The binder covers a surface near the N-terminus of a bacterial HEPN domain-containing protein: an exposed strand with several hydrophobic side chains, the loop leading into it, and the nearby arginine-rich C-terminal tail. None of the binders described here has been made or assayed, and all structures and effects on binding are predictions.

The target sequence is: MSGRIDPSWLVFDSVENAEHDRCVDCFSRPDGSLGFEEFRRDVEDGGAWTPVQHYSGLSYKTKDEALLAARKAVVWLAEALERRTR

The starting design, a 91-residue minibinder, is: HYFSEPEDQARMRQLAKFAIEAVDNGEFAPGSAIYYKASGRMADPKSEDWLTLRLEREDDDGNYRATFSIERNDEPLASKTMTLDELKALV

Folding the sequences together gives this model.
């Protein structure tokens, strides 16, 4: 059994791609640091979300810094965020 | 009961604060939604209980719909819907 992220972390933004088979969670940790992680799933099999990379090992001081890093690391994220803000 | 326990209420307030900040910062286009998540009811560290807040901006007139959901092992257990004004009252 696996959870998507450490249960002590608070997700303050969760975004799926257009195909709904990838997502990025941005989170706040108890020590005040920020981070993100990209997940994938096989929608046809109803599979659980699994991490694509270990981005959650990185730490940022602000939400803006974490989001900027996520947009650079995850190529579809910029377009998904543009659709949300339109 | 779901949503009435102190742990549920504390997590609901934490998520509400993030969501309200996003509204104040203009992060919602009409018809869009943002999801916020916290581990709920973590008395058992092997539990996979999650409390999710979905905040959706329904239109250009500032109408929002907030839905709290509790899930265990990816199965929905309960949900509760409220307005943005009700969400703000939690904080």
């Amino acid at each position: 059994m696996s959870g998507r992220i450490d249960p002590s972390w608070l997700v303050f933004d969760s975004v799926e791609n257009a195909e709904h088979d990838r997502c990025v969670d941005c989170f706040s940790r108890p020590d005040g640091s920020l981070g993100f992680e990209e997940f994938r799933r096989d929608v046809e099999d109803g599979g659980a979300w699994t991490p694509v990379q270990h981005y959650s090992g990185l730490s940022y001081k602000t939400k803006d810094e974490a989001l900027l890093a996520a947009r650079k690391a995850v190529v579809w994220l910029a377009e998904a965020l543009e659709r949300r803000t339109r | 009961h779901y949503f009435s326990e102190p742990e549920d209420q504390a997590r609901m307030r934490q998520l509400a604060k993030f969501a309200i900040e996003a509204v104040d910062n203009g992060e919602f286009a009409p018809g869009s939604a943002i999801y916020y998540k916290a581990s709920g009811r973590m008395a058992d560290p092997k539990s996979e209980d999650w409390l999710t807040l979905r905040l959706e901006r329904e239109d250009d007139d500032g109408n929002y719909r907030a839905t709290f959901s509790i899930e265990r092992n990816d199965e929905p257990l309960a949900s509760k819907t409220m307005t943005l004004d009700e969400l703000k009252a939690l904080v």

The binder's first strand lies along the target strand, with a backbone hydrogen bond from Lys37 to target Val11. Binder Ile34 rests against target Asp13 and Arg84, and binder Tyr36 against target Phe12. The binder's first helix contributes Gln14 and Phe18, and its second strand Trp50. Each mutant is built on and compared with the working design, the best design up to that point.

Changing binder glutamate 27 to histidine leaves predicted affinity about the same. Either side chain at this loop position only grazes target Thr85. A hydrogen bond appears elsewhere, between binder Asp74 and target Trp49, without evident benefit, and the substitution is not kept.

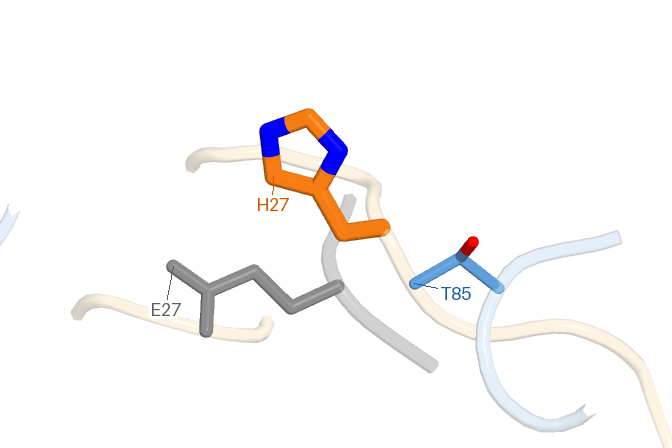
Glutamate 27 to histidine near target Thr85, with the old side chain in gray, the new one in orange and the target in blue. Dashes in these pictures mark polar contacts in a single prediction; the discussion ignores those that don't recur across predictions.

Glutamate 21 to glutamine, in the first helix, gives a predicted loss. Glu21 makes only marginal contact with target Lys63, yet the mutant cannot be placed reliably on the target. The carboxylate may provide an attraction to that lysine which a neutral amide cannot.

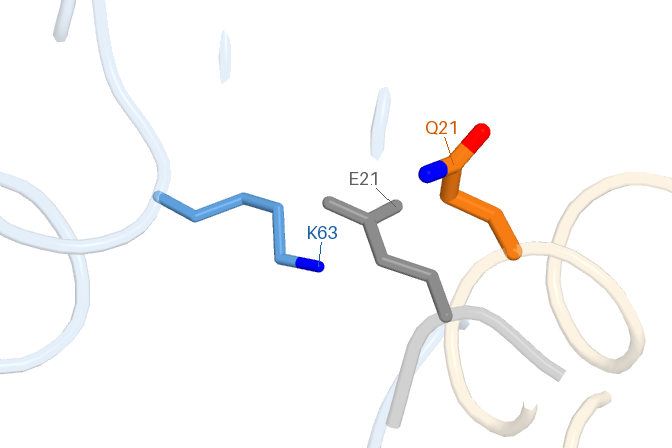
Glutamate 21 to glutamine, with target Lys63.

With tyrosine 36 changed to tryptophan, computed binding goes down. Tyr36 sits against target Phe12, whereas the mutant has no well-defined binding position. The larger indole plausibly fits poorly where the two strands meet.

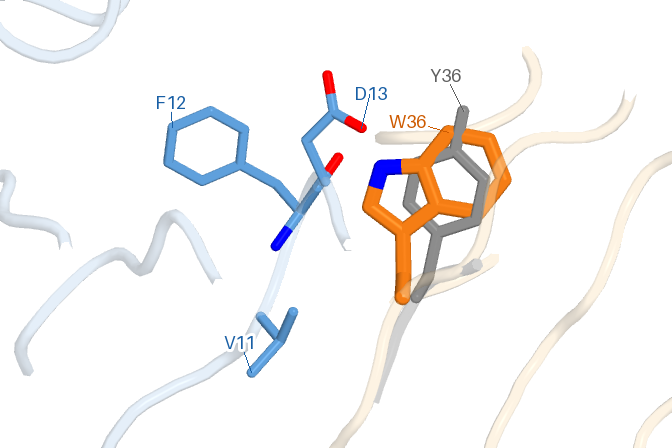
Tyrosine 36 to tryptophan, overlaid on the earlier design's pose, with target Val11, Phe12 and Asp13.

The predicted effect of tyrosine 35 to arginine is negative. This first-strand tyrosine lightly brushes target Val11 through Ser14, and with arginine the arrangement of the complex becomes uncertain. A long, charged side chain may be costly to accommodate beside the paired strands.

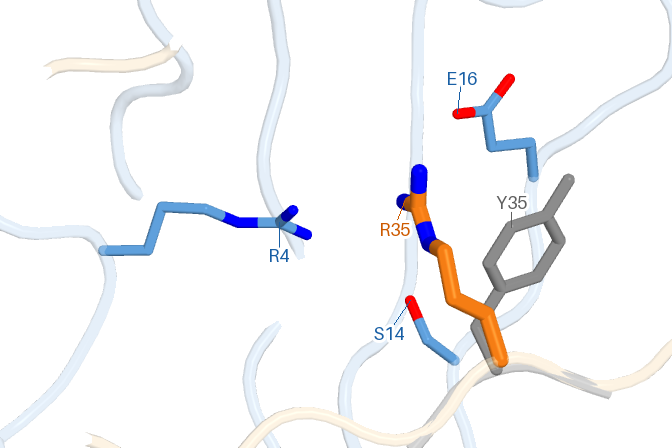
Tyrosine 35 to arginine, overlaid on the earlier design's pose, with target Arg4, Ser14 and Glu16.

The mutant carrying alanine 38 to methionine is predicted to bind worse. Ala38, also in the first strand, just reaches target Trp9 and Leu10, and no dependable complex emerges with methionine. A light contact need not mean spare room, and the longer side chain probably crowds the interface.

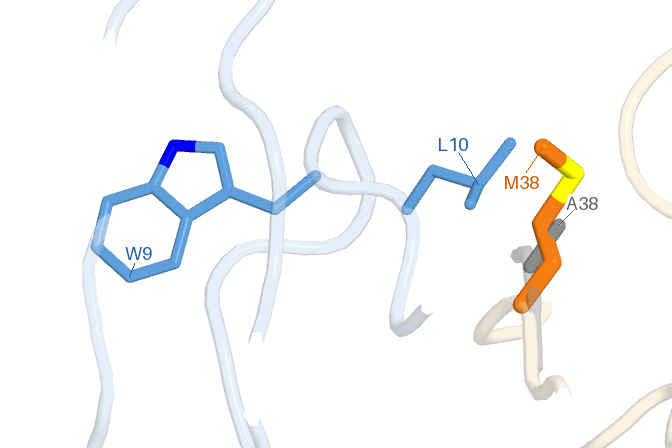
Alanine 38 to methionine, with target Trp9 and Leu10.

For tyrosine 36 to asparagine, predicted affinity is lower. The ring that lies against target Phe12 is removed, and the binder's placement becomes unclear. Since both a larger aromatic and a small polar residue fare worse, the site seems to suit a ring of about tyrosine's size.

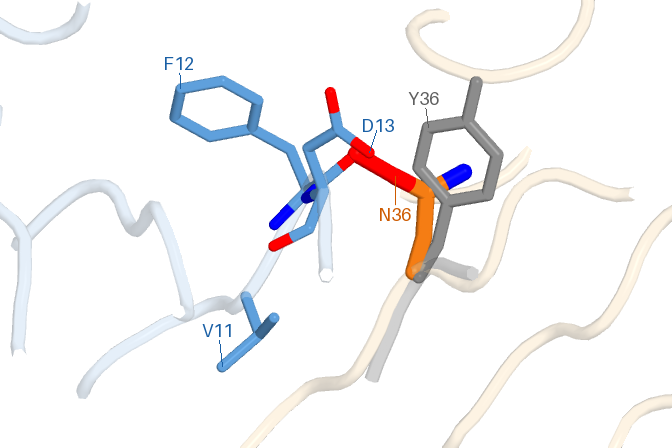
Tyrosine 36 to asparagine, with target Val11, Phe12 and Asp13.

Phenylalanine 18 to tryptophan produces a predicted loss. Phe18 projects from the helix into a patch formed by target Leu10, Phe12, Ser28 and Lys63, while the mutant finds no convincing fit. The patch may be too closely matched to a phenyl ring to accept an indole.

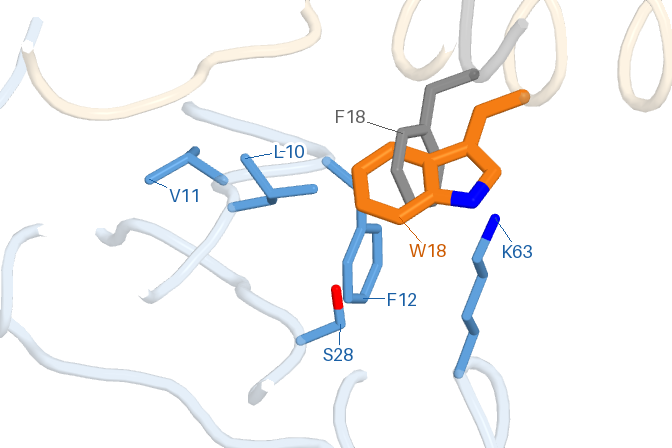
Phenylalanine 18 to tryptophan, with target Leu10, Val11, Phe12, Ser28 and Lys63.

When arginine 11 is changed to methionine, computed binding goes down. This helical arginine has no persistent contact with the target, and the mutant's binding position is unresolved, so the contacts do not explain the result. The starting sequence remains the working design.

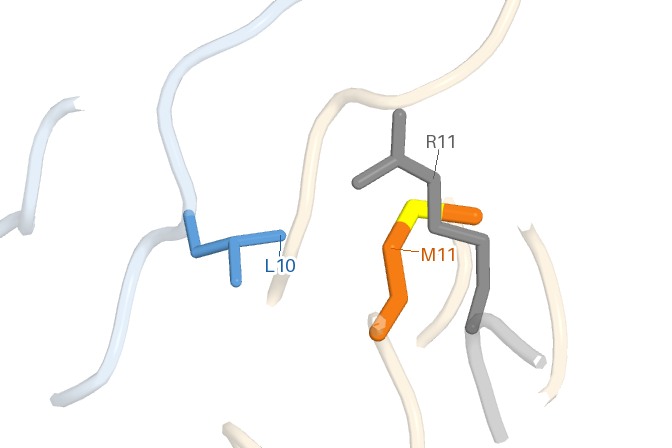
Arginine 11 to methionine, with target Leu10.

Glutamate 58 to leucine gives a large predicted gain. Neither residue at this loop position touches the target consistently, although binder Met42 now rests against target Ser8. The effect may be indirect, perhaps through the binder's own conformation or its seating on the target. This mutant becomes the working design.

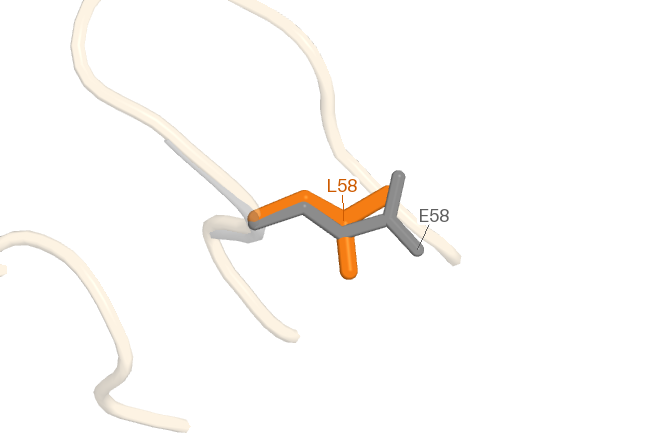
Glutamate 58 to leucine, with the old binder overlaid on the new pose and no target residue close enough to draw.

With tryptophan 50 changed to asparagine, predicted affinity is far lower. In the working design Trp50 lies against target Met1, Ser2 and Ile5, and without it no reliable complex is obtained. The broad indole likely gives the target's N-terminal segment a nonpolar surface that a small amide cannot replace.

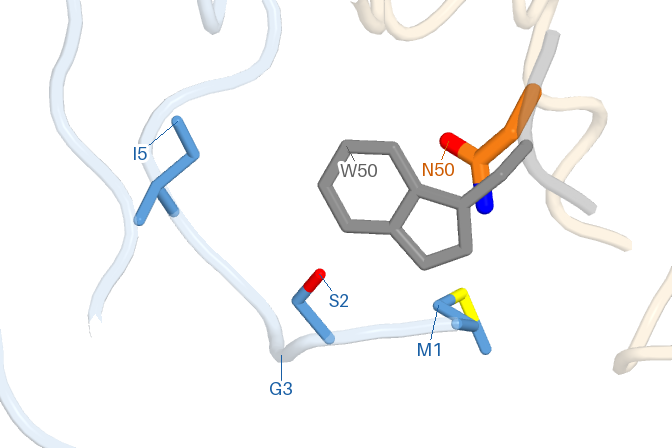
Tryptophan 50 to asparagine, with target Met1, Ser2, Gly3 and Ile5.

The mutant carrying tyrosine 35 to isoleucine is predicted to bind much better. Position 35 keeps the backbone hydrogen bond to target Ser14 seen in the working design, and isoleucine adds close contact with that serine, while binder Met42 loses its contact with target Ser8. Compact, beta-branched side chains favor strands, which may explain why isoleucine suits this site better than tyrosine or arginine. Ile35 is carried forward with Leu58.

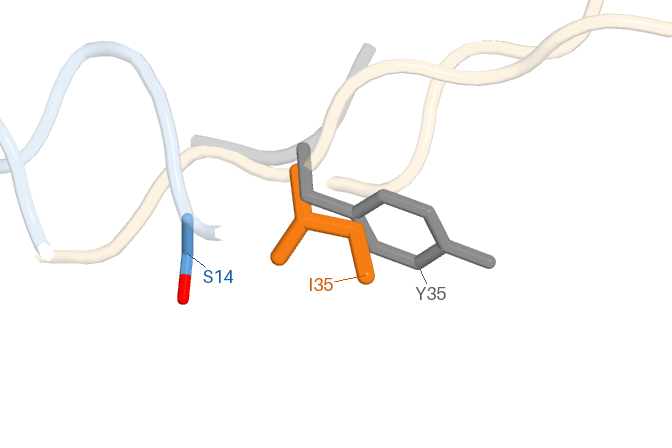
Tyrosine 35 to isoleucine, with target Ser14.

Isoleucine 34 to threonine causes a large predicted loss. Ile34 leans on target Asp13 and Arg84, whereas the threonine mutant has no settled position on the target. Both residues are beta-branched, so the difference probably lies in isoleucine's greater nonpolar bulk, which can cover the aliphatic parts of charged side chains.

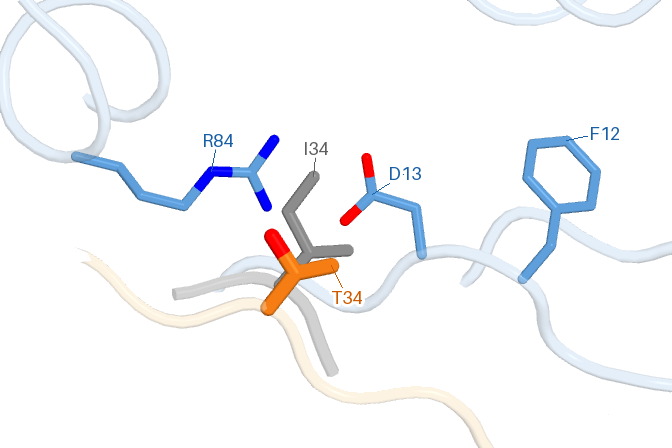
Isoleucine 34 to threonine, with target Phe12, Asp13 and Arg84.

For alanine 33 to tyrosine, the predicted effect is positive. Ala33 scarcely reaches target Arg84, but Tyr33 forms a hydrogen bond to it through its backbone. Elsewhere, binder Asp74 loses a hydrogen bond to the backbone of target Met1. The tyrosine may help position this end of the first strand against the target's tail, and it joins the working design.

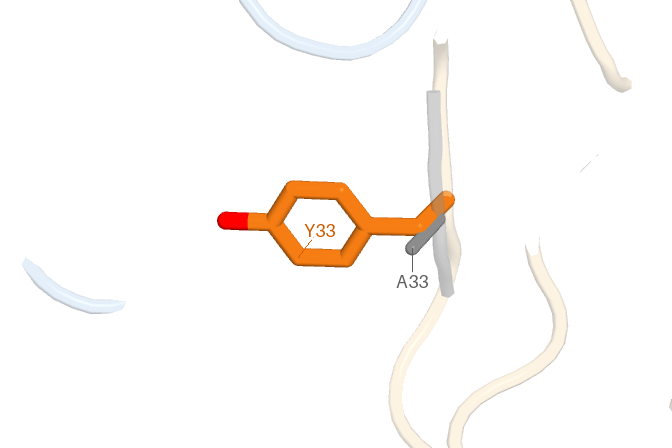
Alanine 33 to tyrosine, with no target residue close enough to draw.

On changing that tyrosine 33 to proline, computed binding goes down sharply. The backbone hydrogen bond to target Arg84 gives way to a glancing contact. Proline lacks an amide hydrogen and restricts the backbone, so it likely distorts the strand here. Tyr33 is retained.

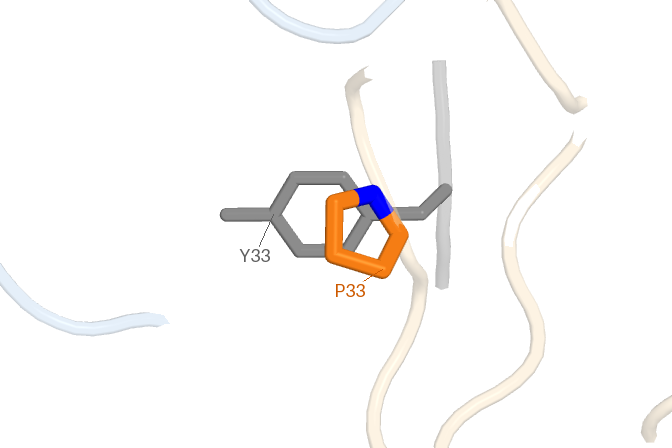
Tyrosine 33 to proline, with no target residue near enough to be shown.

Proline 45 to glutamate has an essentially neutral predicted effect. Both residues at this loop position only skim target Arg4. The added negative charge forms no salt bridge with it, and the working design is unchanged.

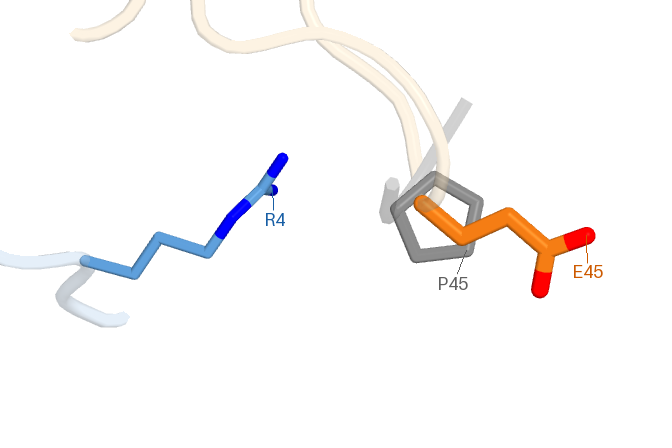
Proline 45 to glutamate, with target Arg4.

With proline 45 changed to aspartate, predicted affinity again stays about level. Contact with target Arg4 remains slight, although the backbone of neighboring binder Asp44 gains a hydrogen bond to that arginine. The position appears peripheral and tolerant of either acid, and Pro45 stays.

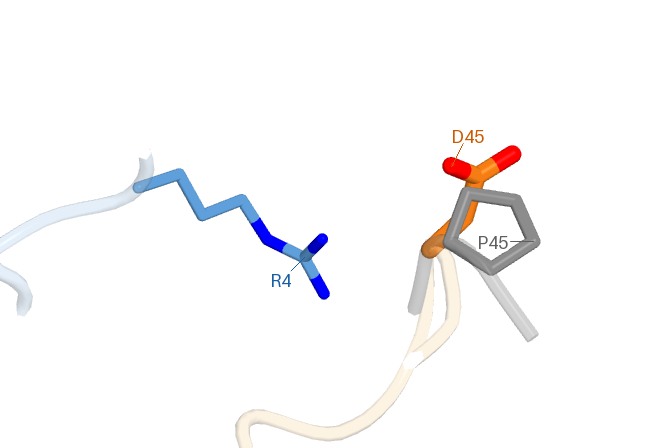
Proline 45 to aspartate, with target Arg4.

Alanine 78 to glutamate yields a predicted gain. Neither side chain at this fourth-strand position makes lasting contact with the target. Elsewhere, binder Arg41 meets target Pro7, binder Met42 returns to target Ser8, and binder Asp74 forms a salt bridge with the target's own Arg41. These contacts may account for the gain, though how the substitution brings them about is unclear. Glu78 is kept.

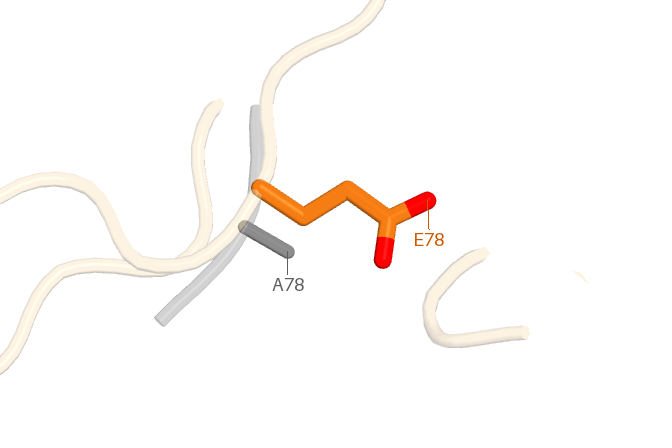
Alanine 78 to glutamate, with no target residue close enough to draw.

The best design overall combines glutamate 58 to leucine, tyrosine 35 to isoleucine, alanine 33 to tyrosine and alanine 78 to glutamate. It is predicted to bind far better than the starting design, and its interface is modelled with confidence.

Its sequence is: HYFSEPEDQARMRQLAKFAIEAVDNGEFAPGSYIIYKASGRMADPKSEDWLTLRLERLDDDGNYRATFSIERNDEPLESKTMTLDELKALV

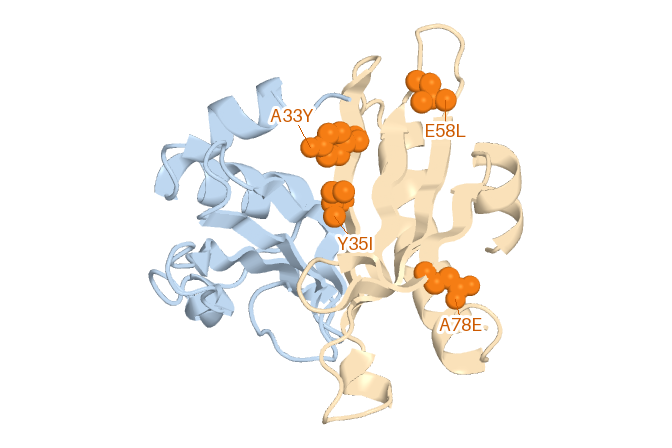
The whole final complex, with the target in pale blue, the binder in pale orange and the side chains that differ from the start as orange spheres.

Against this target, the predictions favor a binder strand that pairs with the target's backbone, here through binder Lys37, Ile35 and Gly31 to target Val11, Ser14 and Arg86, respectively. Along that strand they favor tyrosine at 33 beside target Arg84 and Thr85, nonpolar beta-branched residues at 34 and 35, a tyrosine-sized ring at 36 against target Phe12, and a small residue at 38. Around it they favor a phenyl ring at binder position 18 for the patch containing target Leu10 and Phe12, a broad aromatic at 50 for the target's N-terminus, and an acid at 21.

Acidic residues also complement the target's basic ones in the final model, where binder Glu27, Glu56 and Asp74 pair with target Lys63, Arg86 and Arg41, although histidine serves about as well at 27 in the starting design. Binder Leu58, which lies against target Arg86 in the final model, and Glu78 are favored for less certain reasons, as is keeping Arg11. The predictions argue against added bulk at binder positions 18, 36 and 38, small polar residues at 34, 36 and 50, arginine at 35, and proline at 33.